The starting design was a nanobody set against a metallophosphoesterase family protein from Eubacteriales. All structures and outcomes here were computed, and every judgment of binding comes from a predicted interface score, not a measurement.

Target: MRLGVISDTHGVLRDEVIEKLKGCDYIIHAGDVGGKEIIDKLEGITKTFVVRGNNDKDQWGLTLPEYKEIEMDEVLIYFVHNKADIPKDLKEVDLVIYGHSHKFSNEKIDNIVYLNYMI

Starting nanobody: QVQLVESGGGLVQTGGSLRLSCAASGRLDDNSAIGWFRQAPGKEREFVSSIYFRRDRTFYANSVKGRFTISRDNAKNTVYLQMNSLKAEDTAVYYCAALVNSKVYDNSPSSFDYWGQGTQVTVSS

Here is the predicted structure of the unmutated complex.
């Protein structure tokens, strides 16, 4: 399974990012999308899951969930836009994905991988 | 082809308990999930709890954590929702739903393929 992780697009999705996402089985967008058009483009590549970021306040953005918990190929993934909103009691979660900080990080704490990713 | 029949709903006072049952016809394999959803009048259907069969992994909405317990009886092809410490806010029609033969498990209503008819739960003070 190949998982594409993206966040904080703020209404801009560059062609080189689209090319890098081709071949992914699934895409997760960790928030601050900047409009439905971005998600429509990502869905044109493969199935995309999305959570609401701080700046996703338009009518479409307000329909987005604040977090999601999904199992993909036996990997339990929790994703949310703000690191501060990650529950302390993540039972059996394998991977946490968050955005917002605009800084990449990849940490492993108590057998849970925490990934902060941005374009 | 999966048919689902809910039972166990009814009227109960605040602080009381009910156990809902979801009986499935047909075979559900390890790539299946059963979820409970509820819908109050004038509101959208919302997730309550689910169980993924592969590892009997359970999920709960934050509003029901610690009060509701989902379990499975594989021999009877039945999933249960034990609802304790019931509140007026738990009043809704409760639906059982099934997701079959999937590699991705998502607890949104749109992800589930088969739905039961619903059972009414009413919590009064």
């Amino acid at each position: 399974m190949r998982l594409g992780v993206i966040s904080d697009t703020h209404g801009v999705l560059r062609d080189e990012v689209i090319e890098k996402l081709k071949g992914c089985d699934y895409i997760i967008h960790a928030g601050d999308v900047g409009g439905k058009e971005i998600i429509d483009k990502l869905e044109g590549i493969t199935k995309t899951f999305v959570v609401r970021g701080n700046n996703d306040k338009d009518q479409w953005g307000l329909t987005l969930p604040e977090y999601k918990e999904i199992e993909m190929d036996e990997v339990l993934i929790y994703f949310v836009h703000n690191k501060a909103d990650i529950p302390k009691d993540l039972k059996e979660v394998d991977l946490v994905i968050y955005g917002h900080s605009h800084k990449f990080s990849n940490e492993k704490i108590d057998n849970i991988v925490y990934l902060n990713y941005m374009i | 082809q999966v048919q689902l029949v809910e039972s166990g709903g009814g009227l109960v006072q605040t602080g009381g308990s009910l156990r809902l049952s979801c009986a499935a016809s047909g075979r559900l394999d390890d790539n299946s999930a059963i979820g409970w959803f509820r819908q109050a009048p004038g509101k959208e259907r919302e997730f309550v709890s689910s169980i993924y069969f592969r590892r009997d992994r359970t999920f709960y909405a934050n509003s029901v954590k610690g009060r509701f317990t989902i379990s499975r009886d594989n021999a009877k092809n039945t999933v249960y929702l034990q609802m304790n410490s019931l509140k007026a806010e738990d009043t809704a029609v409760y639906y059982c739903a099934a997701l079959v033969n999937s590699k991705v498990y998502d607890n949104s209503p749109s992800s589930f393929d088969y739905w039961g008819q619903g059972t009414q739960v009413t919590v009064s003070s």

Residues are numbered sequentially along each chain, not by an antibody scheme. The nanobody used two loops to hold a largely acidic patch of target strands and loops. In CDR2, Tyr52 lay against the target's Glu71, and Phe59 against its Glu69 and Leu76. Arg54 formed a salt bridge with the target's Glu74, Arg55 hydrogen-bonded to that residue's backbone, and Arg57 paired with the target's Glu71 and Glu92.

In CDR3, Lys103 and Tyr105 made backbone-to-backbone hydrogen bonds with the target's Asp73 and Glu71, respectively. Between them, Val104 rested on the target's Tyr26, Phe49 and Met72, while Asp106 formed a salt bridge with its Lys68. Each mutant was made from the current lead, initially this design, and compared with it.

## Mutant 1: Arg55→Leu

Arg55→Leu in CDR2 was far superior by the score and became the current lead. Leucine gave up arginine's hydrogen bond to the backbone of the target's Glu74 and packed against that residue instead. Glutamate has a short hydrocarbon stem beneath its charge, which may have suited a nonpolar neighbor.

CDR3 shifted too, so the gain may not have been purely local. Ser108 gained a hydrogen bond to the target's Lys68 and Asp106 reached its Phe49, while Lys103 lost its backbone bond and Tyr105 its packing on Glu71.

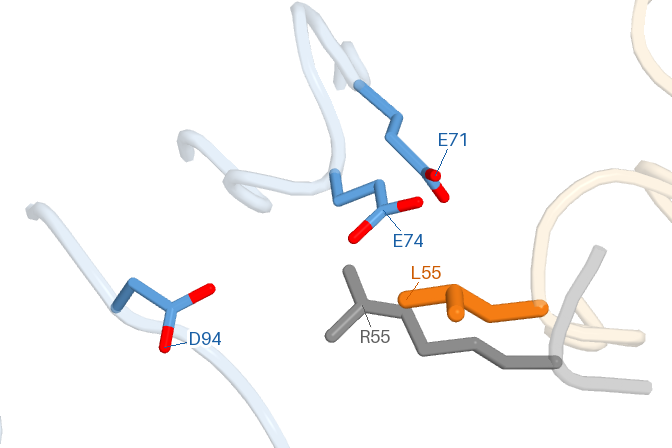
Arg55→Leu near the target's Glu71, Glu74 and Asp94, with the old side chain in gray, the new one in orange and target residues in blue. Each close-up shows one of several predicted models, with close polar atoms joined by dashes; some don't hold up in repeat predictions, and the text doesn't count them.

## Mutant 2: Ser108→Asp

By the score, Ser108→Asp in CDR3 was superior, and it was carried forward. Serine had hydrogen-bonded to the target's Lys68, whereas aspartate only grazed it. A negative charge near lysine could be favorable even at a distance, but the contacts alone did not explain the gain.

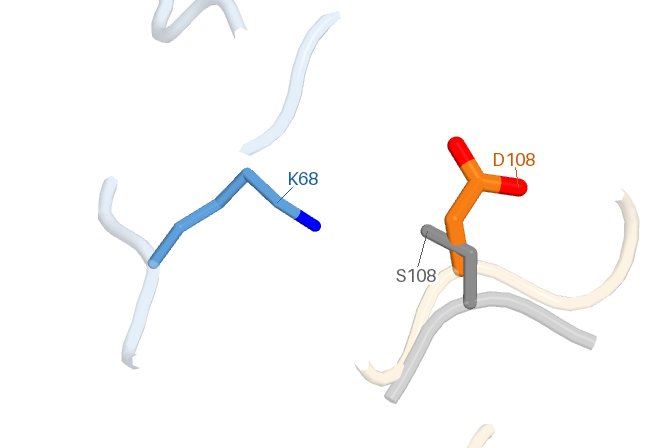
Ser108→Asp beside the target's Lys68.

## Mutant 3: Tyr52→Asn and Lys103→Met

Combining Tyr52→Asn in CDR2 with Lys103→Met in CDR3 gave a mutant inferior by the score, and neither was kept. Asn52 traded the ring's packing on the target's Glu71 for a hydrogen bond. Where Lys103 had only brushed the target, Met103 lay against Asp73 and bonded to its backbone. The nanobody's Tyr105 also regained its packing on Glu71.

These new contacts did not add up to an improvement. Losing the ring, or a positive charge near an acidic surface, may have cost more.

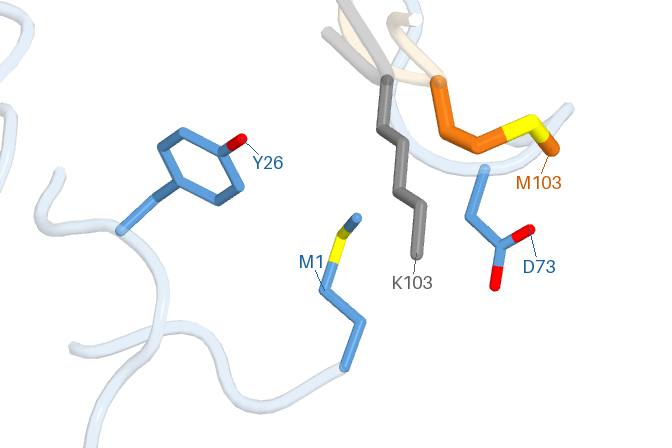
Lys103→Met with the target's Met1, Tyr26 and Asp73.

## Mutant 4: Leu99→Lys and Tyr105→His

Two CDR3 substitutions, Leu99→Lys and Tyr105→His, together proved superior by the score and joined the current lead. Position 99 had no lasting contact with the target before or after. His105 kept the backbone bond to the target's Glu71, an interaction that needs no particular side chain.

Nearby, Lys103 now packed against the target's Asp73 and Val104 reached its Met1, while Asp106 left its Phe49. The loop may have settled differently, though neither substitution could be credited alone.

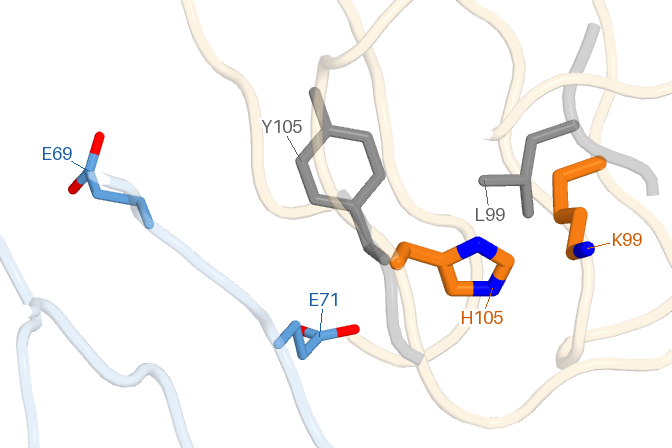
Tyr105→His and Leu99→Lys, with the target's Glu69 and Glu71.

## Mutant 5: His105→Tyr and Asp108→Ser

His105→Tyr and Asp108→Ser restored two original CDR3 residues, and the result was far inferior by the score. The current lead stayed. His105 had bonded to the backbone of the target's Glu71 and Asp108 had sat at the edge of its Lys68, but this mutant could not be placed reliably on the target.

It differed from Mutant 1 only by Lys99. That suggested the lysine was no benefit on its own and relied on His105, Asp108 or both.

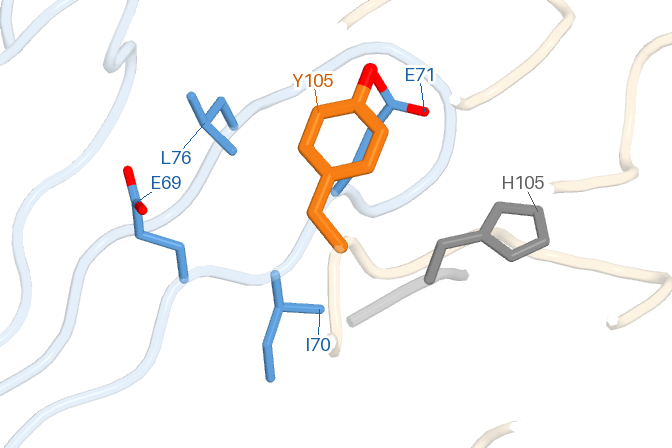
His105→Tyr laid onto the earlier design's pose, with the target's Glu69, Ile70, Glu71 and Leu76.

## Mutant 6: Lys103→Tyr and Asp106→Asn

The score rated Lys103→Tyr with Asp106→Asn, both in CDR3, far inferior, and they were dropped. In the current lead, Lys103 packed against the target's Asp73 and had regained its backbone bond there, while Asp106 paired with the target's Lys68. The mutant had no dependable pose. Neutral asparagine cannot form a salt bridge, and tyrosine removed a positive charge beside an acid, so either could have been responsible.

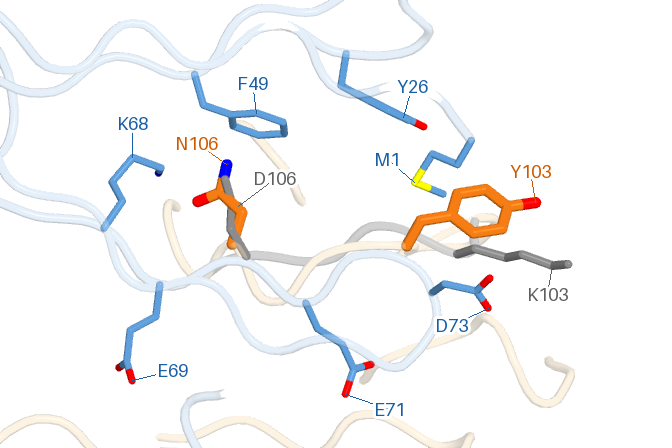
Lys103→Tyr and Asp106→Asn laid onto the earlier design's pose, with target residues including Lys68 and Asp73.

## Mutant 7: Arg54→Asp

Arg54→Asp in CDR2 came out far inferior by the score and was set aside. Arginine had lain against the target's Glu74 and formed a salt bridge with it. With aspartate, the modelled placement became uncertain. The likely reason was that a short acid both broke the bridge and faced like charges on the target's Asp73 and Glu74.

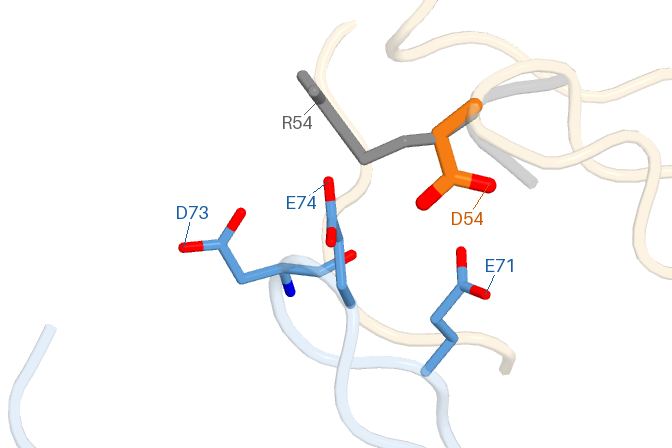
Arg54→Asp laid onto the earlier design's pose, near the target's Glu71, Asp73 and Glu74.

## Mutant 8: Arg57→Tyr

With Arg57→Tyr in CDR2, the design was far inferior by the score, leaving the current lead in place. Arg57 had formed salt bridges with the target's Glu71, Glu92 and Asp94 while resting on its Leu76. Tyrosine still packed against Glu71, Leu76 and Glu92, and the nanobody's Asp106 regained contact with Phe49, but those bridges were gone. Filling the space was apparently no substitute for balancing the cluster's charge.

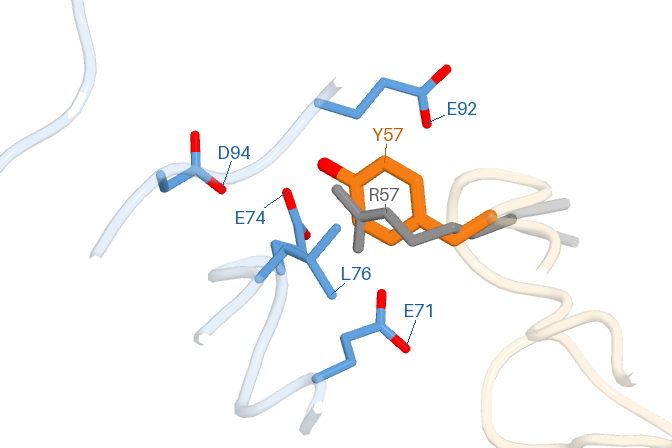
Arg57→Tyr among the target's Glu71, Glu74, Leu76, Glu92 and Asp94.

## Mutant 9: Tyr52→Phe and Leu55→Met

The CDR2 pair Tyr52→Phe and Leu55→Met was superior by the score and gave a new current lead. Both positions kept their target partners, with Phe52 against Glu71 and Met55 against Glu74, so tyrosine's hydroxyl seemed dispensable. The nanobody's Arg54 gained packing on the target's Asp73, which also became its salt-bridge partner. A subtly better fit was plausible, but the two contributions could not be separated.

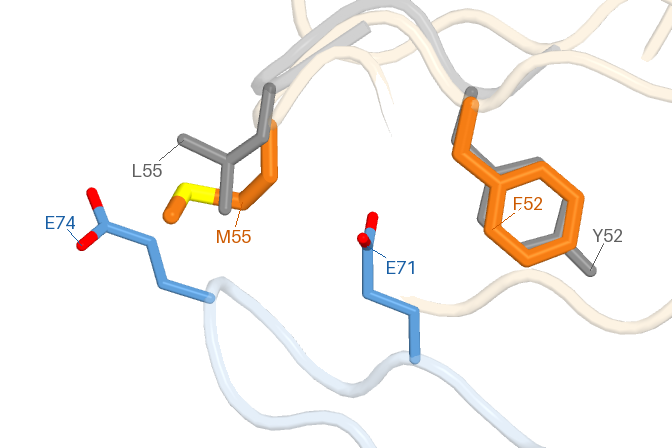
Leu55→Met and Tyr52→Phe with the target's Glu71 and Glu74.

## Mutant 10: Phe52→Leu and Lys103→Thr

Phe52→Leu in CDR2 and Lys103→Thr in CDR3 made the design far inferior by the score, and both were discarded. The ring had covered the target's Glu71 and the lysine had lain along its Asp73, but the mutant yielded no trustworthy pose. Leucine lacks a flat face, and threonine is short and uncharged, so either loop may have lost its hold.

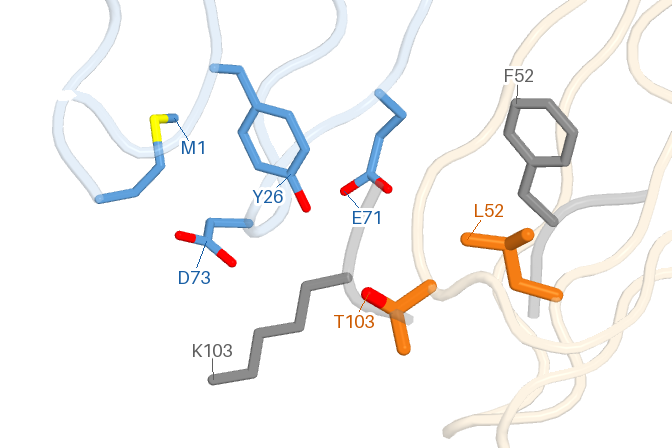
Lys103→Thr and Phe52→Leu with the target's Met1, Tyr26, Glu71 and Asp73.

## Mutant 11: Phe52→Arg

On its own, Phe52→Arg was far inferior by the score, so phenylalanine stayed. Arginine kept the packing on the target's Glu71 and added a salt bridge to it. Meanwhile, Arg57 lost its bridge to the target's Asp94, and Lys103 lost its packing on Asp73. Since Arg57 already paired with Glu71, a second arginine may have disturbed an established network.

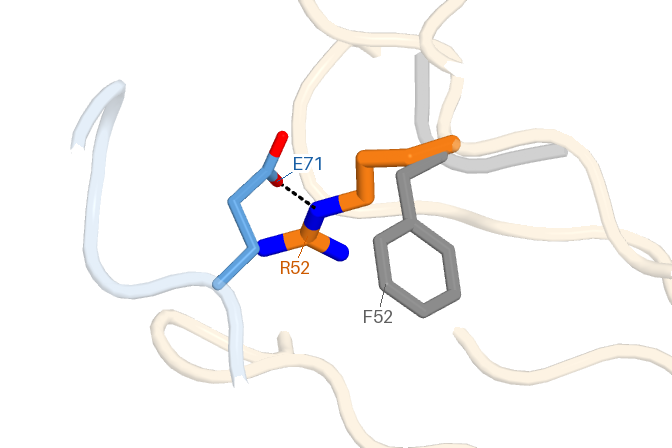
Phe52→Arg beside the target's Glu71.

## Mutant 12: Val104→Met

Val104→Met in CDR3 was far inferior by the score and was not adopted. Methionine still touched the target's Tyr26, Phe49 and Met72, but lost valine's contact with Met1. That was a small change for so large a drop. Compact, branched valine may have fitted this hydrophobic spot, or steadied the loop, better than a long flexible chain.

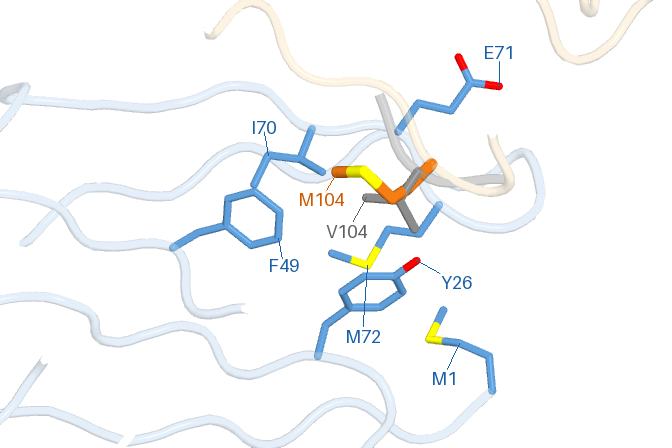
Val104→Met with target residues including Met1, Tyr26, Phe49 and Met72.

## Mutant 13: Phe52→Leu and Arg54→Ile

Pairing Phe52→Leu with Arg54→Ile in CDR2 produced a far inferior design by the score, and the current lead held. No reliable pose emerged. The mutant lacked both the ring over the target's Glu71 and the arginine that bridged to its Asp73. Hydrophobic bulk apparently could not stand in for the two together.

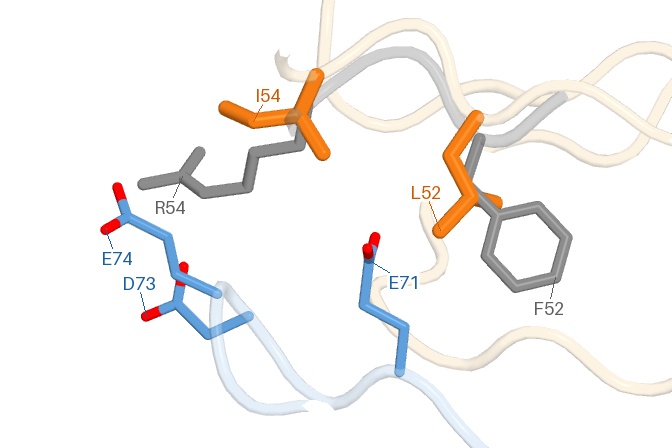
Arg54→Ile and Phe52→Leu laid onto the earlier design's pose, near the target's Glu71, Asp73 and Glu74.

## Mutant 14: Arg54→Ile and Asp106→Trp

Arg54→Ile in CDR2 plus Asp106→Trp in CDR3 ranked as far inferior by the score, and neither was retained. Each removed a salt-bridge partner, one for the target's Asp73 and the other for its Lys68, and the mutant's position on the target was left in doubt. Losing both charge pairs was a plausible cause, though tryptophan's bulk may also have mattered.

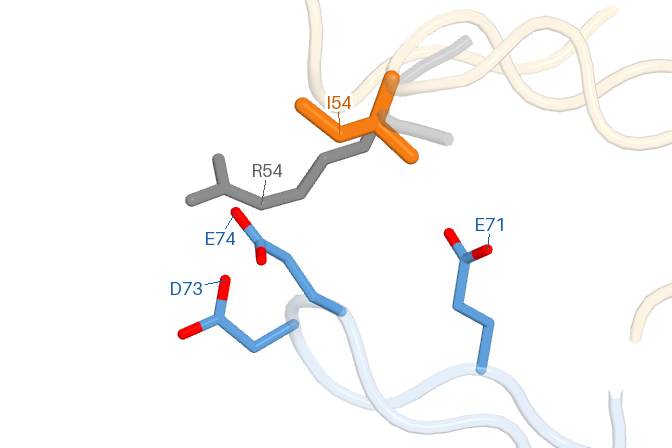
Arg54→Ile laid onto the earlier design's pose, with the target's Glu71, Asp73 and Glu74.

## Mutant 15: Phe52→Glu and Phe59→His

Phe52→Glu and Phe59→His, both in CDR2, were together far inferior by the score and were left behind. Glu52 still packed against the target's Glu71 but brought two negative charges close together. His59 stayed on the target's Leu76 and exchanged packing on Glu69 for a hydrogen bond, while Arg57 gained packing on Glu71. Repulsion was a likely culprit, although histidine's effect was not isolated.

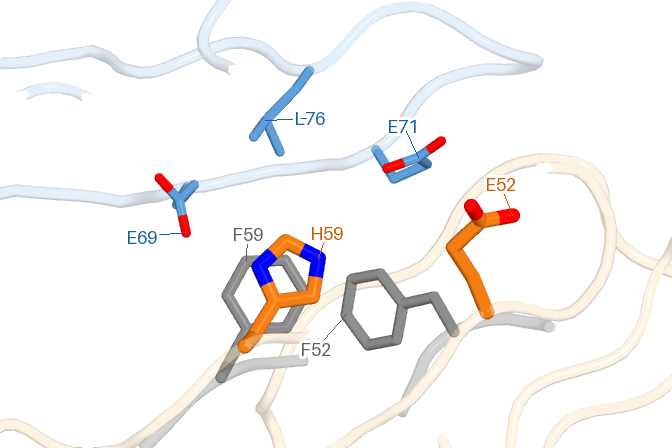
Phe59→His and Phe52→Glu with the target's Glu69, Glu71 and Leu76.

## The final design

Mutant 9 was the best overall, far superior to the start by the score and with a confidently predicted interface. It carried Tyr52→Phe, Arg55→Met, Leu99→Lys, Tyr105→His and Ser108→Asp.

Final nanobody: QVQLVESGGGLVQTGGSLRLSCAASGRLDDNSAIGWFRQAPGKEREFVSSIFFRMDRTFYANSVKGRFTISRDNAKNTVYLQMNSLKAEDTAVYYCAAKVNSKVHDNDPSSFDYWGQGTQVTVSS

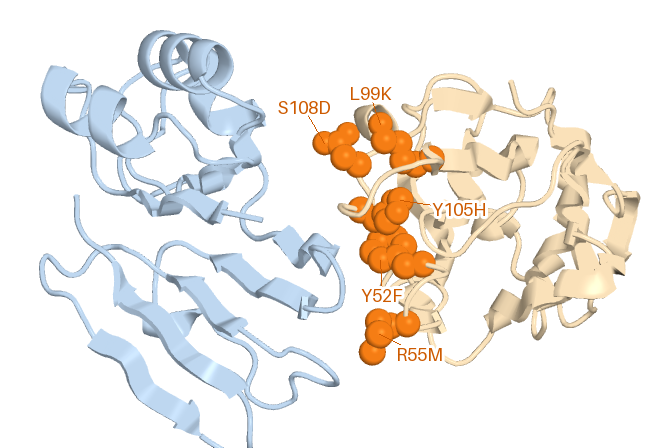
The whole final complex, with the target in pale blue, the nanobody in pale orange and side chains that differ from the start as orange spheres.

## What this target wants

In CDR2, the predictions favored arginine at 54, facing the target's Asp73 and Glu74, and at 57, among its Glu71, Glu92 and Asp94. Around these they favored uncharged packing: an aromatic ring at 52 over Glu71, and leucine or methionine at 55 against Glu74. Phe59 remained on the target's Glu69 and Leu76, but was never tested alone.

In CDR3, they favored compact valine at 104 on the target's hydrophobic spot, flanked by backbone bonds from Lys103 to Asp73 and from His105 to Glu71. Acids at 106 and 108 suited the area around the target's Lys68. The evidence for Lys99, Lys103, His105 and Asp106 came only from paired substitutions.

The predictions argued against an acid at 54, tyrosine at 57, a longer chain at 104 and a charge at 52, even one that made a new salt bridge.